# Editing an antibody Fv against cobalamin binding intrinsic factor-like protein

The target is the cobalamin binding intrinsic factor-like protein of Pseudoliparis swirei.

Target sequence: MATLLPAALLLLLLPGSPAQDPKQTPFSIMVSNSVKHTASRTFKASVSPGGILLGGMRRLQDSDDGFRFKYTEDVNYGPFLESVNGLAGCHDHRTYWELLVQKPNSHAIPLNVGIGCYIPSAGDVIILNFTKY

Starting Fv, numbered sequentially along each chain: VH: EVQLVESGGGLVQPGGSLRLSCAASGFTISSYWMHWVRQAPGKGLEWVASINPGSGSTYYADSVKGRFTISADTSKNTAYLQMNSLRAEDTAVYYCARGQPVGSQSRSQYFDYWGQGTLVTVSS VL: DIQMTQSPSSLSASVGDRVTITCRASQSINYFLAWYQQKPGKAPKLLIYSAVRLQSGVPSRFSGSRSGTDFTLTISSLQPEDFATYYCQQGFFFDPILTFGQGTKVEIK

Folding the sequences together gives this model.
């Protein structure tokens, strides 16, 4: 008489046996406003290896109620960051969300690509700065 | 190795037409903005036209709008400049230049690779 | 159109000198400015993009800076191969019209 199947079967069906997530590249997103000079906010973020910034922004939005963003698909420029936390750029007021990166022990510099193409490195601080152009 | 090779320049009479070609190698033109920039003898650089070959979007300098047409054939990896109603002031070396990747959200167009140029001379 | 006013139109300098060339945009173009070097009979070569970023393979003696609508190319210690004409170019993506400065010729003194 073998009574091991019920326990062994229950062990095989236990919820929460995780699939291991791929290693994540940790970085930060800082939200700032050069128009109104409000205090900046910094969020911890991550991407899968080789993952793009847009993916890291989506993961942050899904996990932190304090971070929301919207973007549009531009036929020429791809994903274009339109708003962060309800604040949208406006061509009539010449405002937009500029993108900068600060590497460890360095000053911030403008990104040369947008959120759909930048691949974060560990320790990057991505700055989303509301500014005039 | 990225290379751009212009061809099709030459001598043409005012009012004539000429088609320039820019053969690209080492990259796929559908992935990049492509540009034409000209330089009249002894003068500075003047942007002429731009195309996103993936979307078909085109832009022109006012000095050539309505007379010049930029196009691309992605199957041949080649950009073109059709020049109609040519004038003496169109005399220049014409450079093909690679811009920034399409869809990358590059906020700036600048030209990281240039061809050798092809001379267009418009004279009677 | 956005006009780019480049100065000086020419300058003379010696090997080892610090050289500064400026461009002024007629309206804000944020960081969207590039610098090119052109030698006679050759195509231009990209030096600086996004006002401050050094193109791969360009010597570190070249640098760019921005103050509002004023942009500066600096050569910290001029070398013999640096005698050329330099152009600035705006590529502001909100304005599809691209424009160059008129150029600055750097000549040996």
């Amino acid at each position: 008489m073998a009574t091991l199947l019920p326990a062994a079967l229950l062990l095989l069906l236990l919820p929460g046996s995780p699939a291991q997530d791929p290693k994540q590249t940790p970085f930060s997103i800082m939200v700032s406003n050069s128009v109104k000079h409000t205090a900046s906010r910094t969020f911890k973020a991550s991407v899968s290896p080789g993952g793009i910034l847009l993916g890291g922004m989506r993961r942050l939005q899904d996990s932190d109620d304090g971070f929301r963003f919207k973007y549009t698909e531009d036929v020429n420029y791809g994903p274009f960051l339109e708003s962060v936390n309800g604040l949208a750029g406006c061509h009539d007021h010449r405002t937009y969300w500029e993108l900068l990166v600060q590497k460890p022990n360095s000053h911030a510099i403008p990104l040369n690509v947008g959120i759909g193409c930048y691949i974060p490195s560990a320790g990057d601080v991505i700055i989303l700065n509301f500014t005039k152009y | 190795e990225v290379q751009l090779v212009e061809s099709g320049g030459g001598l043409v009479q005012p009012g004539g037409s000429l088609r320039l070609s820019c053969a690209a190698s080492g990259f796929t033109i559908s992935s990049y903005w492509m540009h034409w920039v000209r330089q009249a003898p002894g003068k500075g650089l003047e942007w002429v036209a731009s195309i996103n070959p993936g979307s078909g979007s085109t832009y022109y300098a006012d000095s050539v709008k309505g007379r010049f047409t930029i196009s691309a054939d992605t199957s041949k990896n080649t950009a073109y400049l059709q020049m109609n109603s040519l004038r003496a002031e169109d005399t220049a070396v014409y450079y093909c230049a690679r811009g920034q990747p399409v869809g990358s959200q590059s906020r700036s167009q600048y030209f990281d690779y240039w061809g050798q140029g092809t001379l267009v001379t418009v004279s009677s | 159109d956005i006009q780019m006013t480049q100065s000086p139109s020419s300058l003379s300098a010696s090997v080892g000198d610090r050289v500064t060339i400026t461009c002024r945009a007629s309206q804000s173009i944020n960081y969207f400015l590039a610098w090119y070097q052109q030698k006679p009979g050759k195509a231009p070569k990209l030096l600086i993009y996004s006002a401050v970023r050094l193109q791969s393979g360009v010597p570190s003696r070249f640098s760019g800076s921005r103050s509002g609508t004023d942009f500066t190319l600096t050569i910290s210690s001029l070398q013999p191969e640096d005698f050329a004409t330099y152009y600035c170019q705006q590529g502001f993506f909100f304005d599809p019209i691209l424009t160059f400065g008129q150029g600055t010729k750097v000549e040996i003194k």

All structures and reported effects come from computational prediction, not measurement.

## Round 1: heavy-chain G103A, light-chain Y49I and F93L

Heavy-chain Gly103 shares a backbone hydrogen bond with target Asn76. Light-chain Tyr49 rests against target Asn112, and light-chain Phe93 against target Tyr77 and Phe80, its backbone also bonding to Tyr77.

The variant is predicted to be less able to bind than the parent sequence. It has no reliable pose, though losing two aromatic rings may cost packing surface.

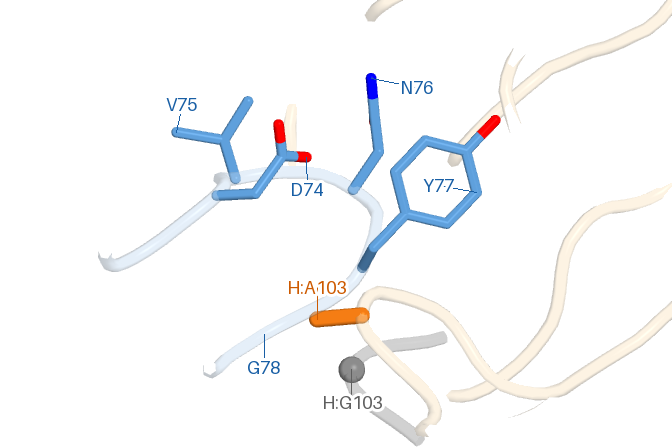
Heavy-chain G103A overlaid on the parent's pose near target Asn76, with the old side chain gray, the new one orange and target residues blue. Each close-up shows one of several predicted models, with close polar atoms joined by dashes; some don't hold up in repeat predictions, and the text doesn't count them.

## Round 2: heavy-chain Y59M and S104F, light-chain F92Y

Heavy-chain Tyr59 grazes target Asn76, heavy-chain Ser104 lies against target Val113, and light-chain Phe92 meets target Tyr133.

Carrying these edits, the binder underperforms the parent sequence in predicted binding. Its placement is uncertain, but phenylalanine may be too bulky for the serine's site.

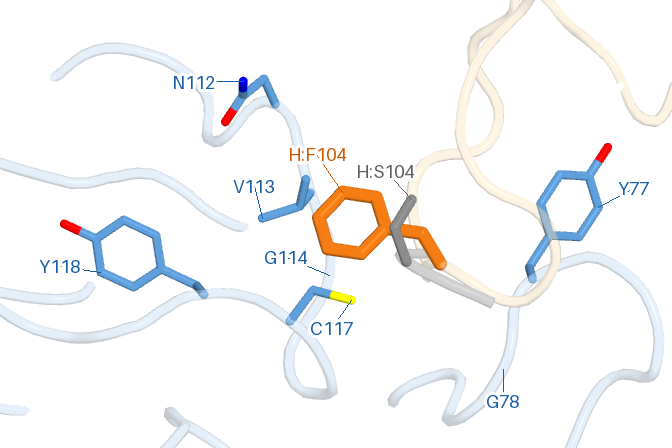
Heavy-chain S104F overlaid on the parent's pose near target Val113 and Gly114.

## Round 3: heavy-chain V102R, light-chain F93Y

Heavy-chain Val102 only brushes target Asn76, while light-chain Phe93 sits against target Tyr77 and Phe80.

Modelled with the target, the variant appears to be a weaker binder. No dependable structure shows whether the added charge or the added hydroxyl is responsible.

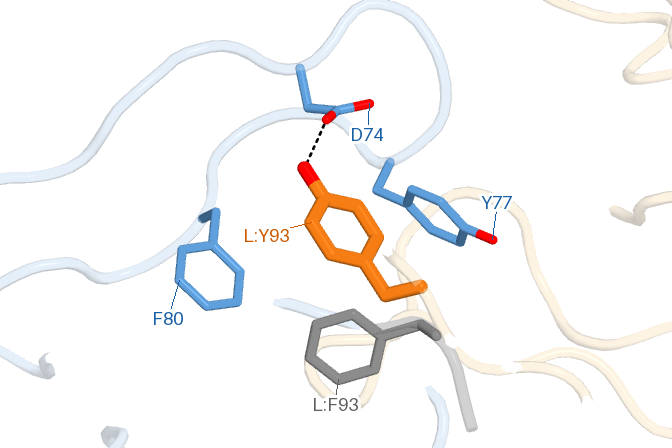
Light-chain F93Y with target Asp74, Tyr77 and Phe80.

## Round 4: heavy-chain N52S and S55K, light-chain R53F

Heavy-chain Asn52 and Ser55 both hydrogen-bond to target Asn76, and Ser55 also touches target Val75. Light-chain Arg53 lies along target Ile109 and bonds to the backbone of target Pro110.

These edits push predicted binding downward, leaving the pose unresolved. All three replace hydrogen-bonding residues, and phenylalanine cannot supply the arginine's side-chain donors.

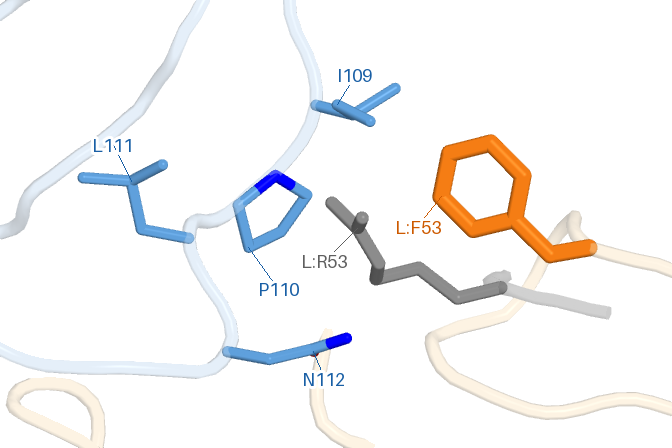
Light-chain R53F with target Ile109 and Pro110.

## Round 5: heavy-chain R107P, light-chain S28T and F94L

Heavy-chain Arg107 and light-chain Phe94 both press on target Phe80, with Phe94 also reaching target Tyr133. The backbone of light-chain Ser28 bonds to target Arg94.

The variant is predicted to be far better able to bind and becomes the parent sequence. Heavy-chain Pro107 contacts target Leu111 and Asn112, light-chain Leu94 fits against target Phe80, Tyr96 and Tyr133, and light-chain Thr28 has no persistent partner. Light-chain Asp95 gains a salt bridge to target Arg94, and target Tyr96 gains packing from light-chain Phe92 while losing its bond to light-chain Asn30. Proline may stiffen CDR-H3 while leucine lets CDR-L3 settle among the aromatic rings, but neither edit is isolated.

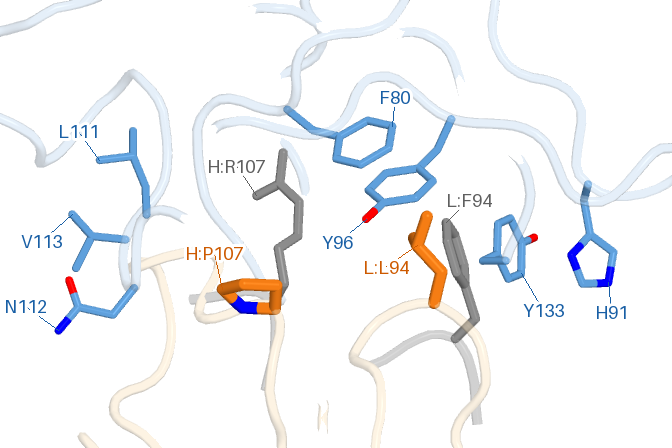
Light-chain F94L and heavy-chain R107P with target Phe80, Tyr96, Leu111, Asn112 and Tyr133.

## Round 6: heavy-chain Y59F and S106V, light-chain Y31H

Heavy-chain Tyr59 skims target Asn76, and heavy-chain Ser106 bonds to the backbone of target Asn112. Light-chain Tyr31 leans on target Pro110.

This binder falls far short of the parent sequence in predicted binding and has no trustworthy pose. Valine lacks a hydrogen-bonding side chain, and histidine offers the proline a smaller ring, so either may contribute.

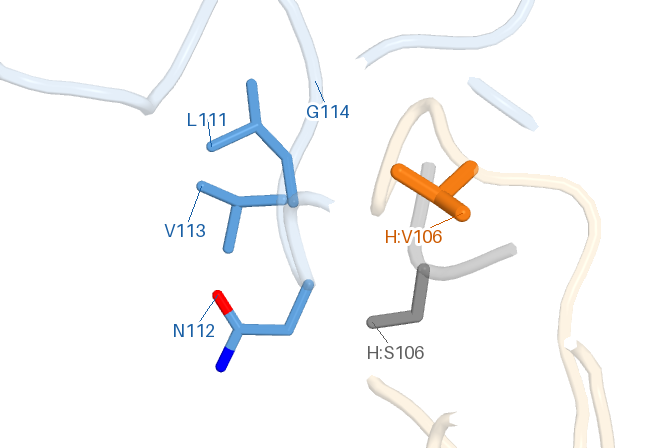
Heavy-chain S106V with target Asn112 and Val113.

## Round 7: heavy-chain Y59H, S104N and S106R

Heavy-chain Tyr59 is marginal to target Asn76. In CDR-H3, Ser104 pairs backbone to backbone with target Gly114, and Ser106 bonds to the backbone of target Asn112.

The modelled variant appears to be a much weaker binder. Its contacts cannot be assigned, but larger side chains, especially arginine, may crowd a loop lying so close to the target backbone.

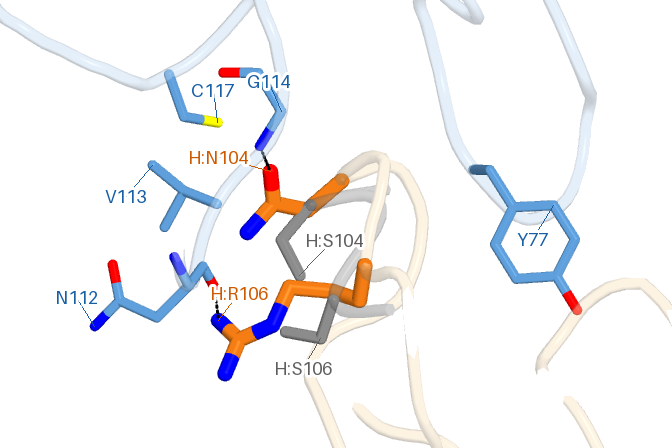
Heavy-chain S104N and S106R with target Asn112, Gly114 and Cys117.

## Round 8: light-chain Y31V, L94I and D95S

In the light chain, Tyr31 covers target Pro110, Leu94 nestles among target Phe80, Tyr96 and Tyr133, and Asp95 pairs with target Arg94.

The edits drive predicted binding sharply downward, and no clear pose emerges. Losing the ring and the negative charge could each matter, as could isoleucine's branching near the backbone.

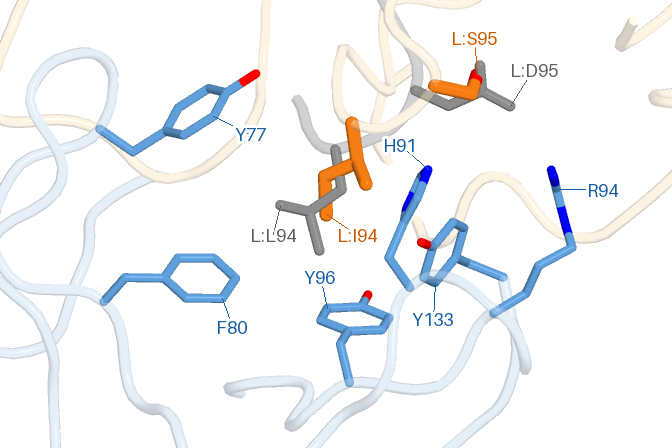
Light-chain L94I and D95S with target Phe80, Arg94, Tyr96 and Tyr133.

## Round 9: light-chain N30E, R53Y and L94G

Light-chain Asn30 now hydrogen-bonds to target Glu98. Light-chain Arg53 bonds to the backbone of target Pro110, and light-chain Leu94 occupies the target's aromatic patch.

The variant is expected to be much less able to bind, and its position is uncertain. The new glutamate may repel target Glu98, while glycine would leave the patch unfilled.

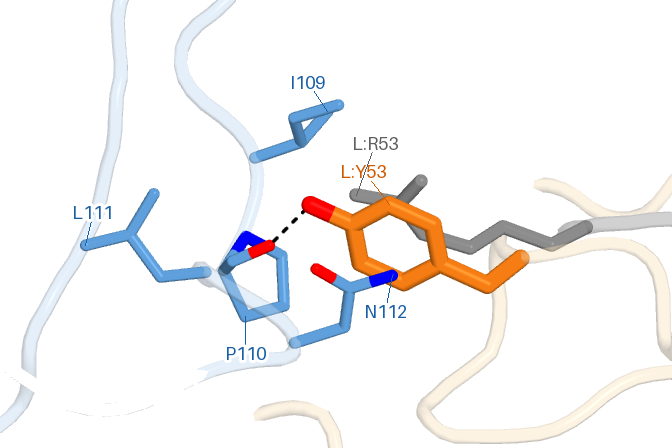
Light-chain R53Y with target Ile109, Pro110 and Asn112.

## Round 10: heavy-chain Y59G and S106H, light-chain F92Y

Heavy-chain Tyr59 lightly touches target Asn76, and heavy-chain Ser106 bonds to the backbone of target Asn112. Light-chain Phe92 lies against target Tyr96 and Tyr133.

With these edits, the binder greatly underperforms the parent sequence in predicted binding and cannot be placed reliably. Histidine may fit poorly at heavy-chain position 106, although every edit there so far has come with a change to heavy-chain Tyr59.

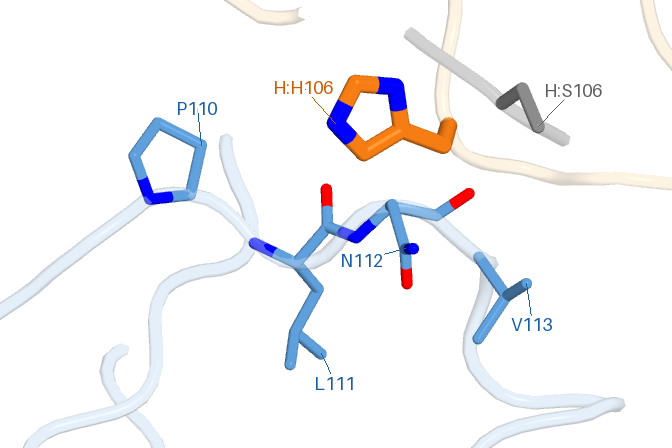
Heavy-chain S106H overlaid on the parent's pose near target Leu111 and Asn112.

## Round 11: heavy-chain V102H and Q105N, light-chain L94F

Heavy-chain Val102 grazes target Asn76. Heavy-chain Gln105 shares a backbone bond with target Tyr77 and contacts target Tyr77, Phe80 and Gly114. Light-chain Leu94, among the target's aromatic rings, reverts to phenylalanine.

The modelled variant seems a far weaker binder, with no credible pose. This fits a preference for leucine at light-chain position 94, but the heavy-chain edits could equally be responsible.

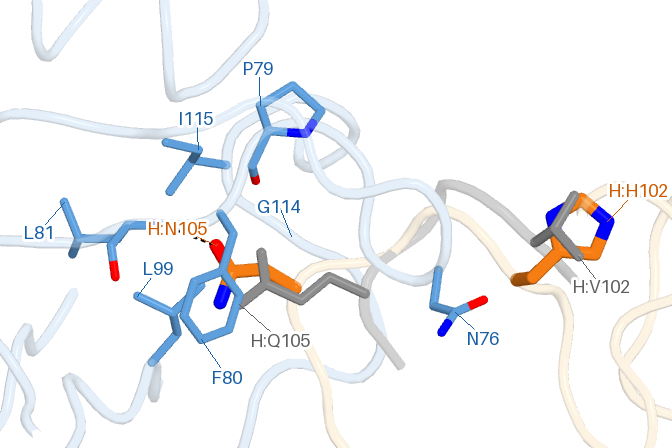
Heavy-chain Q105N and V102H with target Asn76, Phe80 and Gly114.

## Round 12: heavy-chain Q105G, light-chain F32W

Heavy-chain Gln105 sits against target Tyr77, Phe80 and Gly114, while light-chain Phe32 hardly reaches target Tyr96.

The pair pushes predicted binding upward and is carried forward. Heavy-chain Gly105 forms backbone bonds with both target Tyr77 and Gly114, possibly because removing the side chain permits a closer approach. Light-chain Trp32 hydrogen-bonds to target Tyr96 and rests on target Pro110.

Elsewhere in the light chain, Thr28 reaches target Tyr133, Asn30 regains its bond to target Tyr96, and Tyr49 meets target Asn112. Light-chain Phe93 loses its bond to target Tyr77 and its contact with target Tyr96.

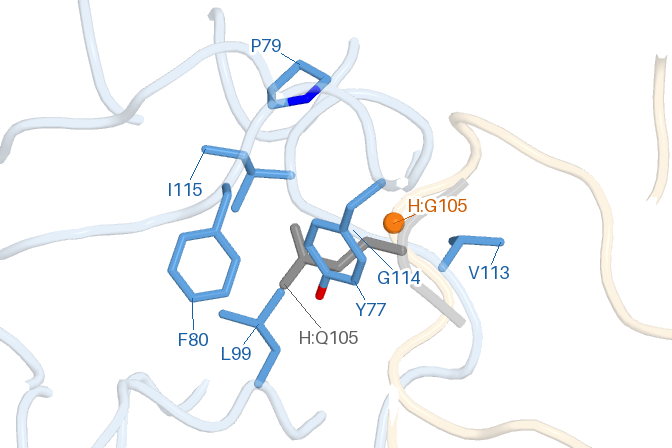
Heavy-chain Q105G with target Tyr77, Phe80 and Gly114.

## Round 13: light-chain N30T, F93R and D95Y

In the light chain, Asn30 bonds to target Tyr96 and the backbone of target Lys132, Phe93 contacts target Asp74 and Tyr77, and Asp95 pairs with target Arg94.

The variant is predicted to be less able to bind. Light-chain Thr30 keeps the bond to target Tyr96, light-chain Arg93 forms a salt bridge with target Asp74, and light-chain Tyr95 packs against target Tyr133 and bonds to its backbone. However, the salt bridge to target Arg94 disappears, as do heavy-chain Gly105's bond to target Gly114 and part of its bonding to target Tyr77. These losses may outweigh the gains.

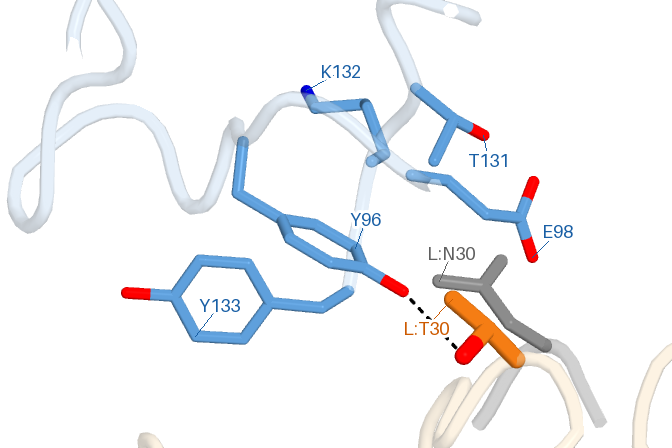
Light-chain N30T with target Tyr96, Lys132 and Tyr133.

## Round 14: heavy-chain G103L, S104T and S106N

Heavy-chain Gly103, Ser104 and Ser106 hydrogen-bond to the target backbone at Asn76, Gly114 and Asn112, respectively.

This binder outperforms the parent sequence in predicted binding and replaces it. The bonds persist, and each new heavy-chain residue adds packing: Leu103 on target Asn76, Thr104 on target Cys117 and Asn106 on target Asn112. The added surface probably offsets the lost contacts of light-chain Tyr49 with target Asn112 and light-chain Val52 with target Ile109.

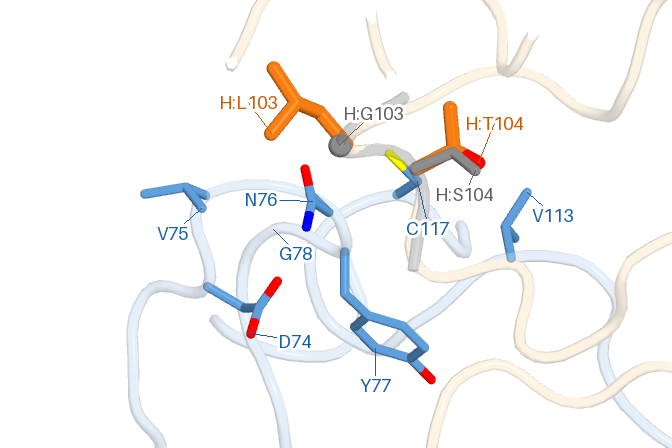
Heavy-chain G103L and S104T with target Asn76 and Cys117.

## Round 15: light-chain N30G and W32F

Light-chain Asn30 and Trp32 both hydrogen-bond to target Tyr96. Asn30 also bonds to the backbone of target Lys132, and Trp32 touches target Pro110.

The modelled variant seems about equal as a binder, so the parent sequence stays. Light-chain Gly30 makes no lasting contact, while light-chain Phe32 packs against target Tyr96. These hydrogen bonds therefore appear dispensable, hinting that heavy-chain Q105G matters more in round 12.

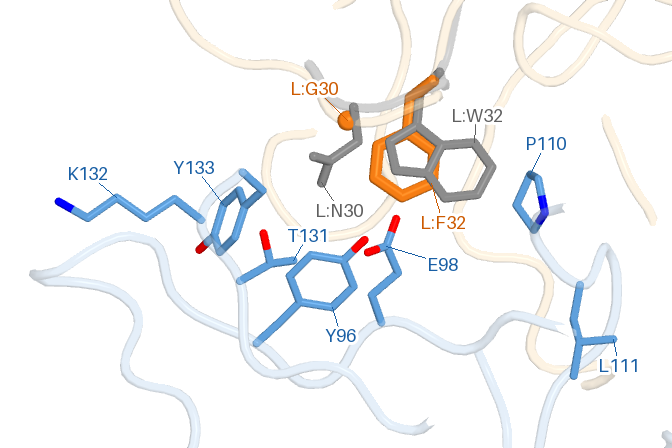
Light-chain W32F and N30G with target Tyr96, Pro110 and Lys132.

## Round 16: heavy-chain V102T and L103G, light-chain W32F

Heavy-chain Val102 brushes target Asn76, against which heavy-chain Leu103 both packs and forms a backbone bond. Light-chain Trp32 spans target Tyr96 and Pro110.

The edits leave predicted binding essentially unchanged and are not kept. Heavy-chain Thr102 remains peripheral, heavy-chain Gly103 retains the backbone bond, and light-chain Phe32 meets target Tyr96. The leucine side chain seems optional, pointing tentatively to heavy-chain S104T or S106N for the gain in round 14.

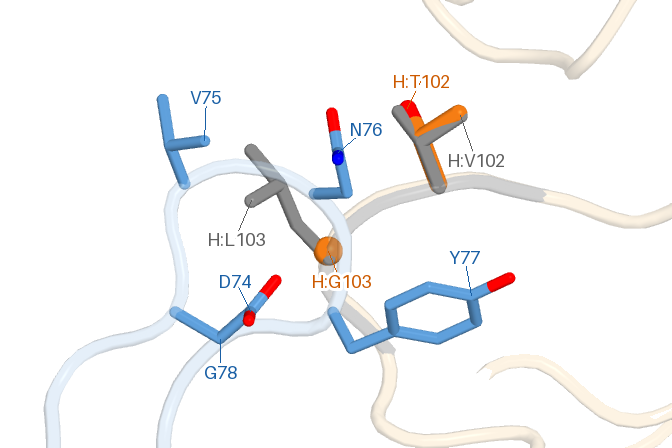
Heavy-chain L103G and V102T with target Asn76 and Tyr77.

## Round 17: heavy-chain L103F and G105Y, light-chain F92A

Heavy-chain Leu103 engages target Asn76, and heavy-chain Gly105 links the backbones of target Tyr77 and Gly114. Light-chain Phe92 contacts target Tyr96 and Tyr133.

The variant is predicted to be far less able to bind and yields no dependable pose. Tyrosine may not fit the glycine's close approach, and alanine gives up aromatic packing.

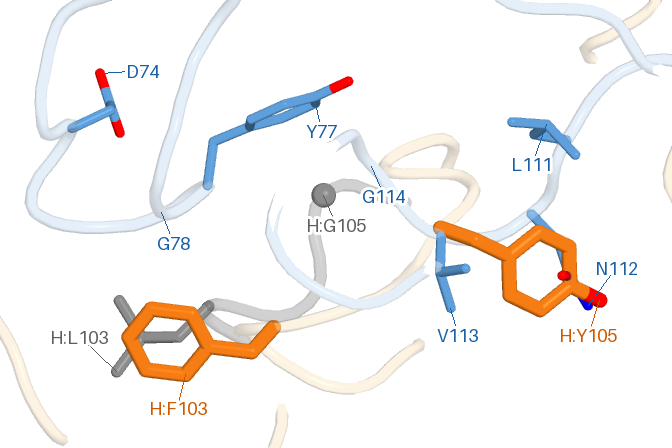
Heavy-chain G105Y and L103F overlaid on the parent's pose near target Tyr77 and Gly114.

## The final design

The best design comes from round 14, with a confidently modelled interface and far better predicted binding than the start. It carries heavy-chain G103L, S104T, Q105G, S106N and R107P, and light-chain S28T, F32W and F94L.

Final sequence: VH: EVQLVESGGGLVQPGGSLRLSCAASGFTISSYWMHWVRQAPGKGLEWVASINPGSGSTYYADSVKGRFTISADTSKNTAYLQMNSLRAEDTAVYYCARGQPVLTGNPSQYFDYWGQGTLVTVSS VL: DIQMTQSPSSLSASVGDRVTITCRASQTINYWLAWYQQKPGKAPKLLIYSAVRLQSGVPSRFSGSRSGTDFTLTISSLQPEDFATYYCQQGFFLDPILTFGQGTKVEIK

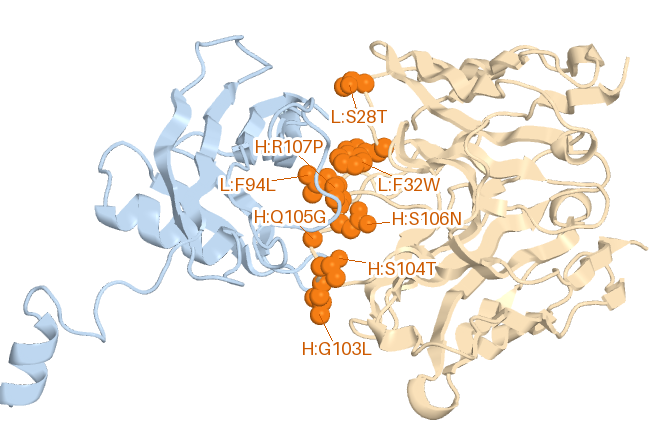
The final complex, with the target pale blue, the binder pale orange and side chains that differ from the start as orange spheres.

## What the target wants from a binder

The predictions favor a CDR-H3 that hydrogen-bonds to the target backbone at Asn76, Tyr77, Asn112 and Gly114. Heavy-chain position 103 accepts leucine or glycine, followed by threonine at 104, glycine at 105, a compact polar residue at 106 and proline at 107. Heavy-chain Asn52, Ser55 and Ser57 supply further bonds to target Asn76.

The target's aromatic patch of Tyr77, Phe80, Tyr96 and Tyr133 favors hydrophobic partners in light-chain Phe92, Phe93 and Leu94, with light-chain Asp95 opposite target Arg94. At target Pro110, the favored designs keep the ring of light-chain Tyr31 and the hydrogen bond from light-chain Arg53. Light-chain position 30 tolerates glycine, and position 32 either tryptophan or phenylalanine.

The predictions argue against rings or arginine at heavy-chain positions 104 to 106, replacing light-chain residues 92 to 95, and removing the polar contacts to target Asn76. Because every round combines edits, these single-position preferences remain inferences.